The target was a T9SS type A sorting domain-containing protein from Verrucomicrobiaceae.

Target sequence: MSSSHAILPHPNLRRTLTMALLWLFAASLPLAANPERQAEHAVLYLAGQYEPEGFDFRSDIWQRDLNPNVGKAVRIQMFKGNDYRICVAVPPQSGVQIEAHLLDTTGKKIEQLIQTTEGSWGSVLHVKPPATGVYMLTIRRSGGAEITIPCSMISGYK

Starting minibinder sequence: RVRLRVRRRRSEDEDEDEFEIEFDLENEGDEDDDDESSSSSSSVSEDDGETTYTREYSDPEVVAVIRAFKNGNITDEQYQQLYRILQLLLQQ

Here is the predicted structure of the unmutated complex.
């Protein structure tokens, strides 16, 4: 009966307060969260699927606007011997769809697997680079609503 | 007509150049810098430690590659062409 985490200040109270704050924030997401935060949360959701597998994700999140007539390309340094996950997302409820590919130093696609979310608001590219070098991630609008929307990307490896 | 933009950031030690591929292809006569014998025109701007270099292309081959990228029907050969176009832009 007693939910002690609701009343007593204790070490578990910090986790409880953190969880409660996250719930309050998440509950307000459809009402108050701006699209930039929604894209950030979406890409972190994708990355979170892989952290239990031992992937270590960067703390900085790439984010840029995609209008209907804009694509993006980003250079990413990769090292042979690592197994990478590159996560890309727009806000899931935006109605915008995206597609991403990774190009090697000759311009050839090298992703070994692409996992695309239902509704194509996000993708995770699986890559074991065959050589250390600078690769190029391309991101395009593949469909959906013709609005300007933020797109986020984060990469991790093990 | 296709506009490619490079954003170069110096706040980090890494080469984090990124490209914005803008498809301004609505066939409108835009402003009158139509020296269209040239395959491109370029401009440079600076904004608080970020340098932006923009180049416009009228070369039909470049436009076709960028249009194929936007439409998602780009071939493997065209991806290699896109890569080369973007790399040349970085050599500015």
């Amino acid at each position: 009966m007693s939910s002690s985490h609701a009343i007593l200040p204790h070490p578990n109270l910090r986790r409880t307060l953190t969880m409660a704050l996250l719930w309050l924030f998440a509950a307000s997401l459809p009402l108050a969260a701006n699209p930039e935060r929604q894209a950030e949360h979406a890409v972190l959701y994708l990355a979170g699927q892989y952290e239990p597998e031992g992937f270590d994700f960067r703390s900085d999140i790439w984010q840029r606007d995609l209008n209907p007539n804009v694509g993006k390309a980003v250079r990413i340094q990769m090292f042979k011997g690592n197994d990478y996950r590159i996560c890309v997302a727009v806000p899931p409820q935006s109605g915008v769809q995206i597609e991403a590919h990774l190009l090697d130093t000759t311009g050839k696609k090298i992703e070994q697997l692409i996992q695309t979310t239902e509704g194509s608001w996000g993708s995770v590219l699986h890559v074991k680079p065959p050589a250390t070098g600078v690769y190029m991630l391309t991101i395009r609008r593949s469909g959906g609503a013709e609005i300007t929307i933020p797109c986020s990307m984060i990469s991790g490896y093990k | 007509r296709v506009r490619l933009r490079v954003r170069r950031r110096r706040s980090e030690d890494e080469d984090e150049d990124e490209f914005e591929i803008e498809f301004d292809l609505e066939n409108e006569g835009d402003e009158d810098d139509d020296d269209e014998s040239s395959s491109s025109s370029s401009s440079v701007s600076e904004d608080d430690g970020e340098t932006t270099y923009t180049r416009e292309y009228s070369d039909p081959e470049v436009v076709a590659v960028i249009r194929a990228f936007k439409n998602g029907n780009i071939t493997d050969e065209q991806y290699q062409q896109l890569y080369r176009i973007l790399q040349l832009l970085l050599q500015q």

Binding was not measured; all structures and effects described here were computed by a predictive model.

Introducing valine in place of Ile21 and serine in place of Asn71 into the binder was predicted to leave affinity about the same. Val21, on the second strand, preserved the backbone hydrogen bonding to target Gly71, which needs no particular side chain. Ser71, on the first helix, only grazed target Arg140, as asparagine had. The starting design remained the parent.

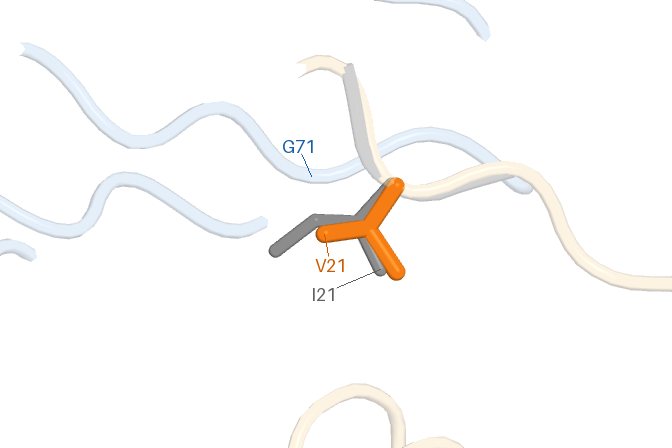
Valine in place of Ile21 beside target Gly71, with the old side chain gray, the new one orange and target residues blue. Each close-up shows one of several predicted models, with close polar atoms joined by dashes; some don't hold up in repeat predictions, and the text doesn't count them.

Our model suggested that isoleucine in place of Glu20, with asparagine in place of Phe69, severely hindered recognition of the target. No reliable complex was obtained. In the parent, Glu20 formed a salt bridge with target Lys72, and Phe69 in the first helix lay against target Thr138 and Arg140. Loss of the charge, the aromatic surface or both could have been responsible.

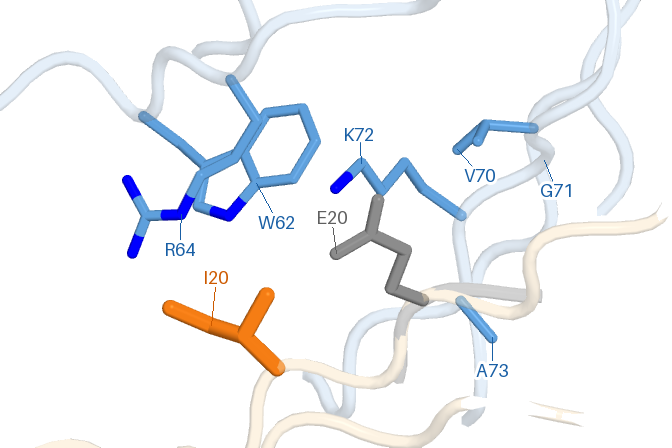
Isoleucine in place of Glu20, overlaid on the parent's pose, near target Val70 and Lys72.

The expected effect on affinity of isoleucine in place of Phe69 and arginine in place of Leu86 was strongly detrimental, and the binder could not be placed with confidence. Isoleucine was hydrophobic but lacked the flat ring that had met target Thr138 and Arg140. Arginine put a charge where Leu86, in the second helix, had made a nonpolar contact with target Met136.

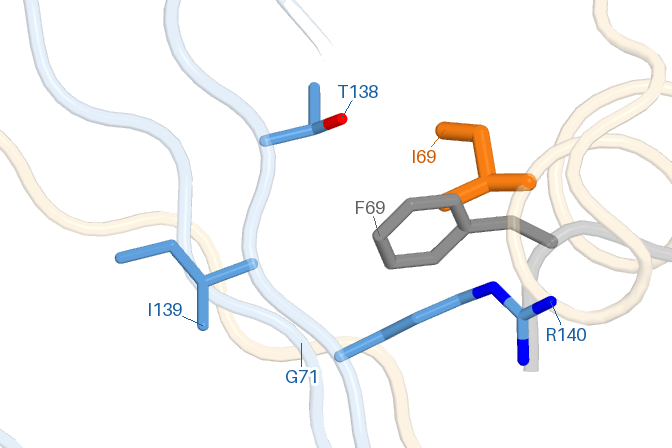
Isoleucine in place of Phe69, with target Thr138 and Arg140.

Introducing valine in place of Ile21 and tyrosine in place of Phe69 lowered predicted affinity sharply. Tyr69 hydrogen-bonded to the backbone of target Ile139 but left Thr138, and binder Leu86 lost target Met136. Because Val21 had been tolerated earlier, tyrosine was the likelier cause; accommodating its hydroxyl may have disturbed the fit of the helices.

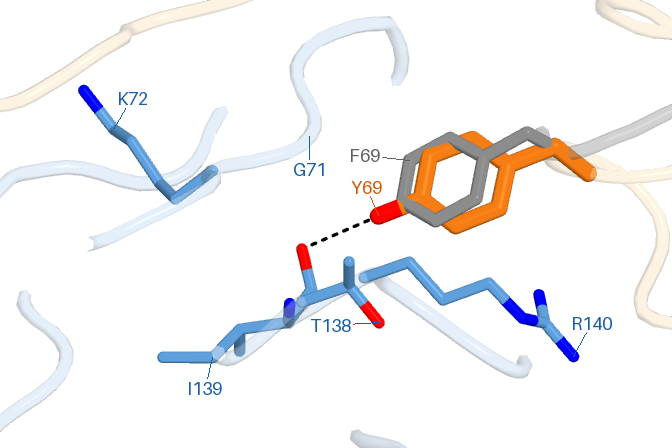
Tyrosine in place of Phe69, with target Gly71, Thr138, Ile139 and Arg140.

Our model suggested that serine in place of Asn71, with lysine in place of Gln80, enhanced recognition. Ser71 again only brushed target Arg140. In the second helix, Gln80 had rested against target Gly107 and Lys108, whereas Lys80 retained only Lys108. These contacts did not explain the gain, and lysine offered no charge complementarity there. This design became the parent.

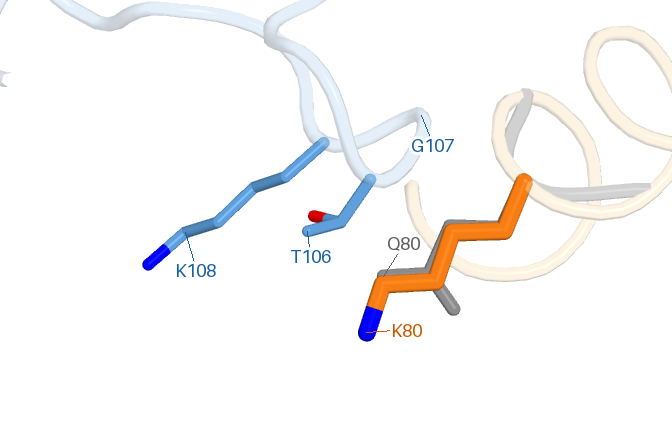
Lysine in place of Gln80, with target Thr106, Gly107 and Lys108.

For tyrosine in place of Asp13 and tyrosine in place of Phe19, the expected effect on affinity was detrimental. Tyr13, in a previously unengaged loop position, made only glancing contact with target Arg58 and Ser59. Phe19 had paired with the backbone of target Ala73 and nestled among Ala73, Arg75 and Met136. Tyr19 engaged only Arg75, suggesting that this largely nonpolar site suited a hydroxyl poorly.

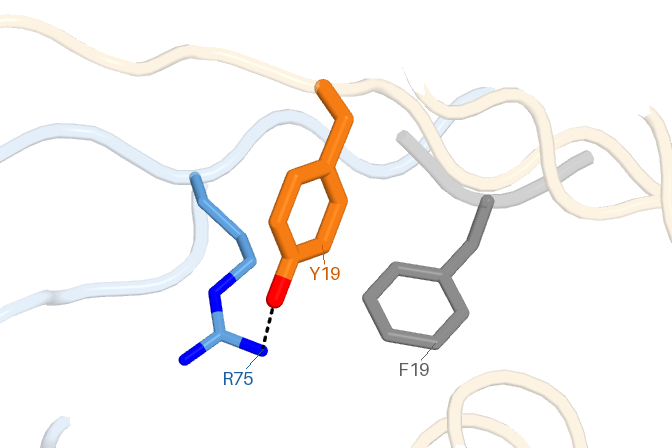
Tyrosine in place of Phe19 near target Arg75, with the parent overlaid on the new pose.

Introducing glutamate in place of Lys70 and tryptophan in place of Tyr83 was predicted to reduce affinity greatly, leaving no dependable pose. Lys70 had made a backbone hydrogen bond to target Arg140. Tyr83 had contacted target Leu103, Thr105 to Gly107 and Met136, and hydrogen-bonded to the Thr105 backbone. The bulkier indole may not have fitted, although the charge reversal could also have contributed.

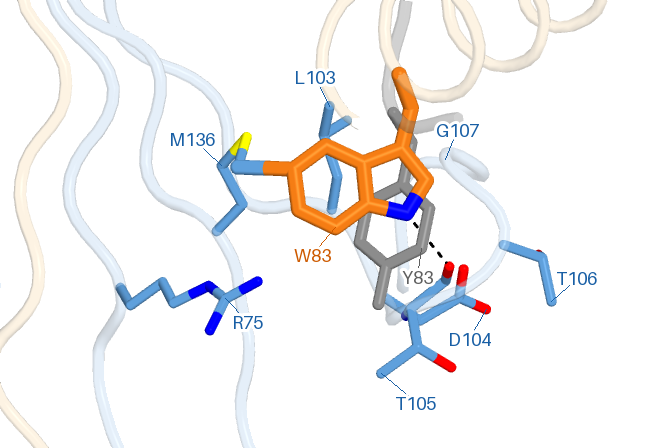
Tryptophan in place of Tyr83, with target Leu103, Thr105, Thr106, Gly107 and Met136.

Our model suggested that alanine in place of Glu18, with serine in place of Glu22, hindered recognition. Glu18, just before the second strand, had lain against target Trp62 and formed salt bridges with Arg64 and Lys72; alanine made no lasting contact. Ser22 gained a hydrogen bond to target Lys72, which apparently did not compensate for removing acidic groups from this basic surface.

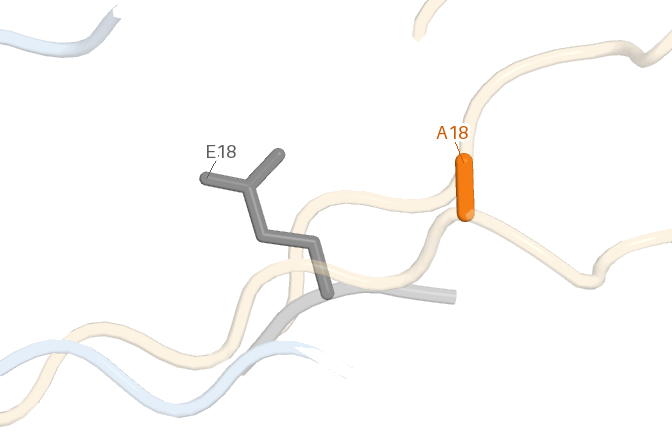
Alanine in place of Glu18, with the parent overlaid on the new pose and no target residue close enough to show.

The computed effect on affinity of tyrosine in place of Asp15 and arginine in place of Ile21 was strongly detrimental. Neither residue at binder position 15 held a stable contact. Arg21 lost the backbone pairing with target Gly71, the binder shifted, and its Phe19 separated from target Ala73 and Met136. A long cationic side chain probably suited this basic strand edge poorly.

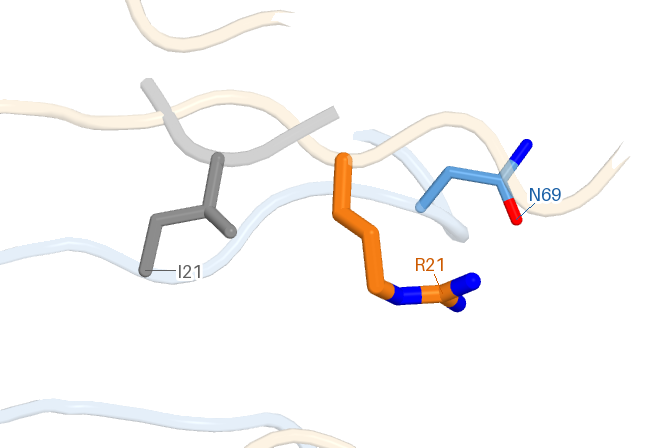
Arginine in place of Ile21 near target Asn69, with the parent overlaid on the new pose.

Introducing leucine in place of Ile21 and histidine in place of Phe23 kept predicted affinity roughly level. Leu21 maintained the pairing with target Gly71 and also touched Lys72. His23 gave up the ring's contacts with target Asn69 to Gly71 but preserved the backbone bond to Asn69. Main-chain pairing thus seemed to matter more here than the exact side chains. The parent was retained.

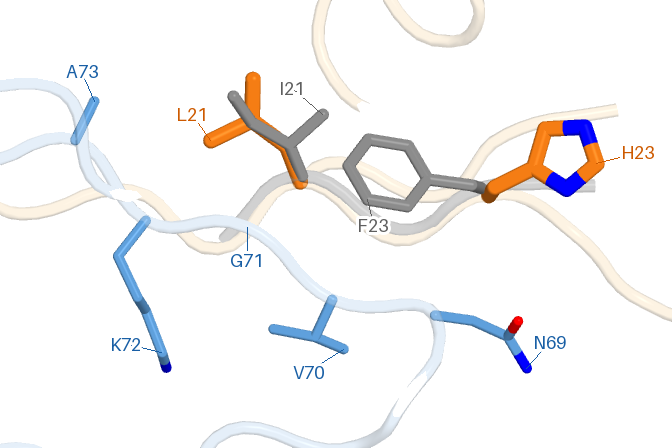
Leucine in place of Ile21 and histidine in place of Phe23, along target Asn69 to Ala73.

Our model suggested that glutamate in place of Phe19, with leucine in place of Gln87, enhanced recognition. Glu19 left the interface, and Leu87 lightly touched target Arg75 where glutamine had grazed Met136. The binder's second strand slid by four residues, so that Phe23 took over the site formed by target Ala73, Arg75 and Met136. Binder Glu22 now met target Trp62 and Arg64, and Asp24 met Lys72. Binder Ile21, Phe23, Leu25 and Asn27 paired with the backbones of target Arg75, Ala73, Gly71 and Asn69, respectively. The new register, which restored equivalent chemistry at these sites, may explain the gain, though neither mutation was tested alone. This design became the parent.

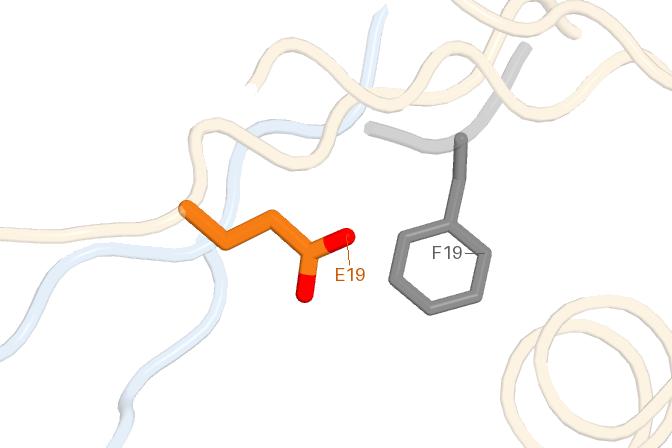
Glutamate in place of Phe19, with the previous parent overlaid on the new pose and no target residue close enough to show.

With leucine in place of Glu18 and arginine in place of Tyr79, the expected effect on affinity was strongly detrimental. Binder position 18 now lay outside the interface with either residue. Arg79, in the second helix, still reached target Leu103 and Lys109, but set a positive charge beside the lysine where a neutral ring had been. Repulsion was a plausible cause.

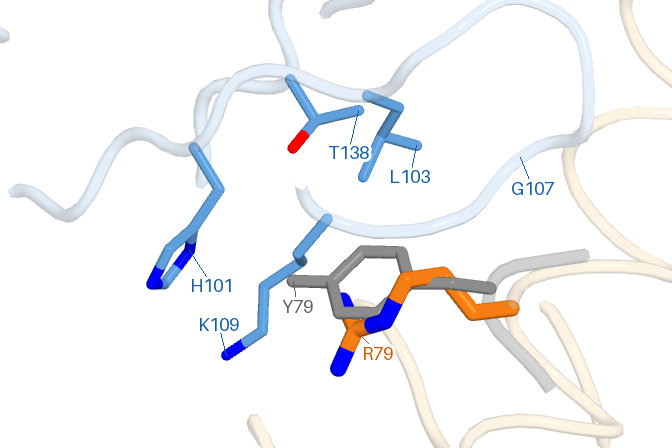
Arginine in place of Tyr79, with target Leu103 and Lys109.

Introducing arginine in place of Lys80 and glutamine in place of Leu86 markedly lowered predicted affinity. Arg80 settled against target Gly107, part of a loop that lysine had only skimmed. Gln86 still met target Met136, but with a polar amide less suited to methionine. The strand also appeared to slip: binder Ile21 lost its pairing with target Arg75, and binder Glu20 moved to target Trp62 and Arg64.

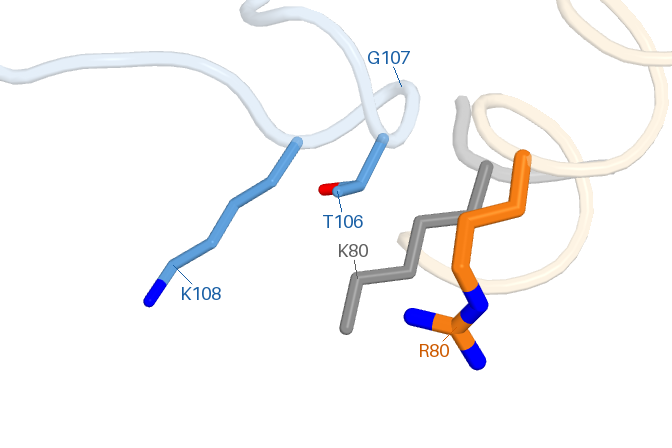
Arginine in place of Lys80, with target Thr106, Gly107 and Lys108.

Our model suggested that glutamine in place of Glu22, with valine in place of Leu90, hindered recognition. Gln22 preserved the hydrogen bond to target Trp62 and the contacts with Arg64 and Val74, but could not form the salt bridge to Arg64. The shorter Val90 scarcely reached target Arg75, against which leucine had rested. Both losses may have contributed.

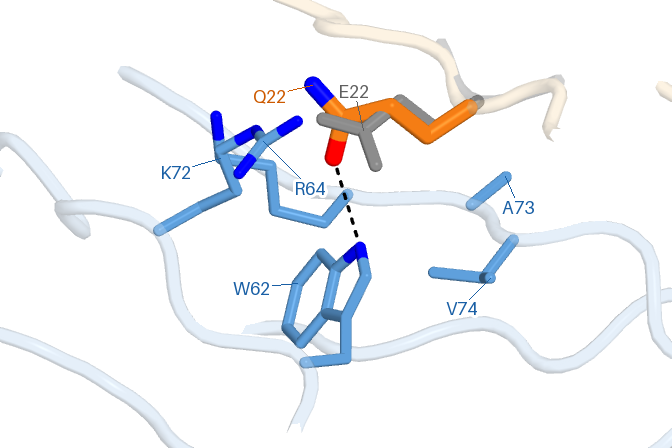
Glutamine in place of Glu22, with target Trp62, Arg64 and Val74.

The predicted effect on affinity of methionine in place of Phe69 and arginine in place of Lys80 was strongly detrimental, with no credible binding mode. Flexible methionine may have been a poor substitute for the rigid ring against target Thr138 and Arg140. However, Arg80, near target Lys108, had already appeared in an unfavorable design, so the cause remained ambiguous.

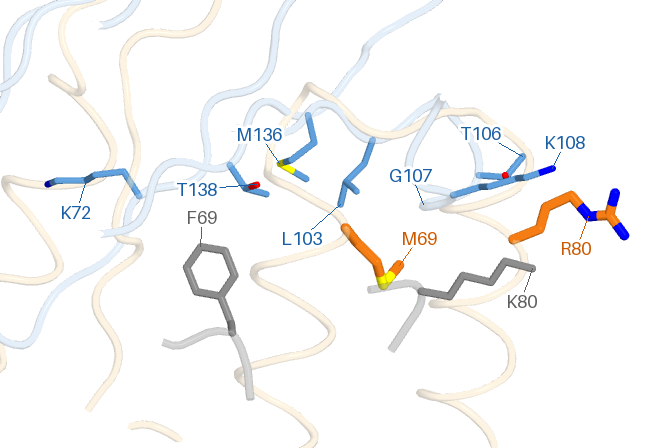
Methionine in place of Phe69 and arginine in place of Lys80, overlaid on the parent's pose, with target Lys108 and Thr138.

Introducing aspartate in place of Glu20 and arginine in place of Tyr79 was predicted to weaken binding greatly, and the pose was uncertain. Glu20 had merely sat near the like charge of target Asp60, and aspartate preserved that charge. The repeated penalty in designs carrying Arg79 pointed instead to loss of the neutral ring beside target Leu103 and Lys109.

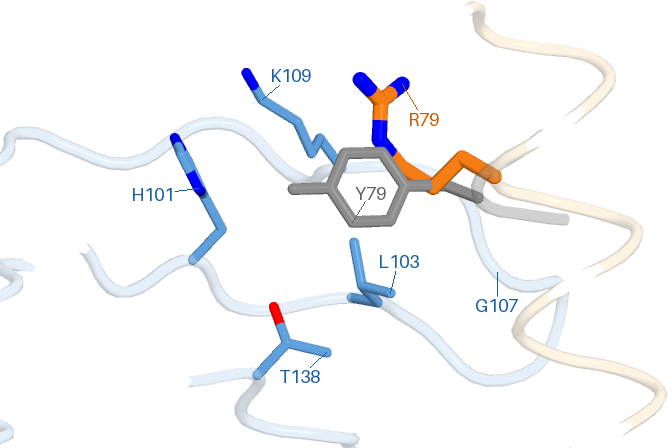
Arginine in place of Tyr79, with target His101, Leu103 and Lys109.

Our model suggested that leucine in place of Asp24, with threonine in place of Tyr83, severely hindered recognition. Leu24 still touched target Val70 but lost the salt bridge to Lys72. Thr83 met target Thr106 and Gly107, yet seemed too short to reach Met136 or hydrogen-bond to Thr105. The binder shifted, and its Ile21 separated from target Arg75.

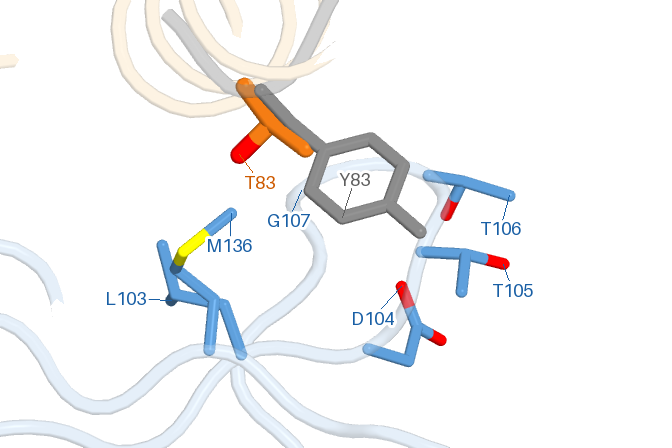
Threonine in place of Tyr83, with target Thr105, Thr106, Gly107 and Met136.

The best design overall carried glutamate in place of Phe19, serine in place of Asn71, lysine in place of Gln80 and leucine in place of Gln87. It was predicted to bind better than the starting design, through a confidently modelled interface.

Final sequence: RVRLRVRRRRSEDEDEDEEEIEFDLENEGDEDDDDESSSSSSSVSEDDGETTYTREYSDPEVVAVIRAFKSGNITDEQYKQLYRILLLLLQQ

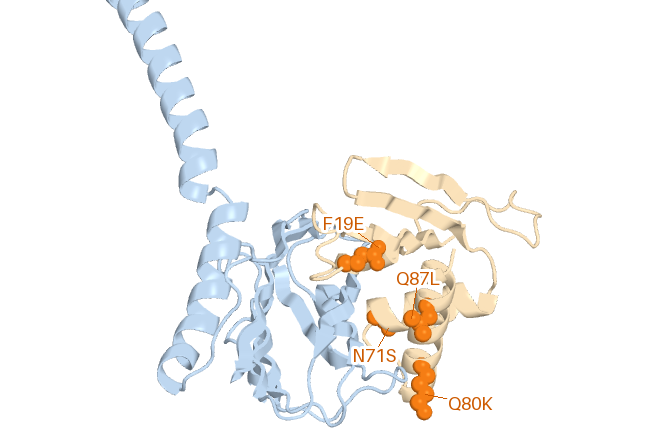
The final complex, with the target pale blue, the binder pale orange and side chains that differ from the start as orange spheres.

Overall, the predictions favored a binder strand paired along target Asn69 to Arg75, with a phenylalanine (Phe23 in the final register) against target Ala73, Arg75 and Met136. Flanking acidic residues, Glu22 and Asp24, complemented target Arg64 and Lys72. Aliphatic side chains were tolerated opposite target Gly71. On the binder's helices, the predictions favored Phe69 against target Thr138 and Arg140, Tyr79 against Leu103 and Lys109, and Tyr83 at the loop around Thr105, with Leu86 on target Met136 and Leu90 on Arg75.

Although mutations were always paired, the predictions argued against replacing Phe69, even with tyrosine, resizing Tyr83, making Leu86 polar or neutralizing the acids that formed salt bridges. They also disfavored arginine opposite target Gly71 or beside the loop bearing Lys108 and Lys109. Losing the strand's phenylalanine was favorable only when a change of register brought another into the same site.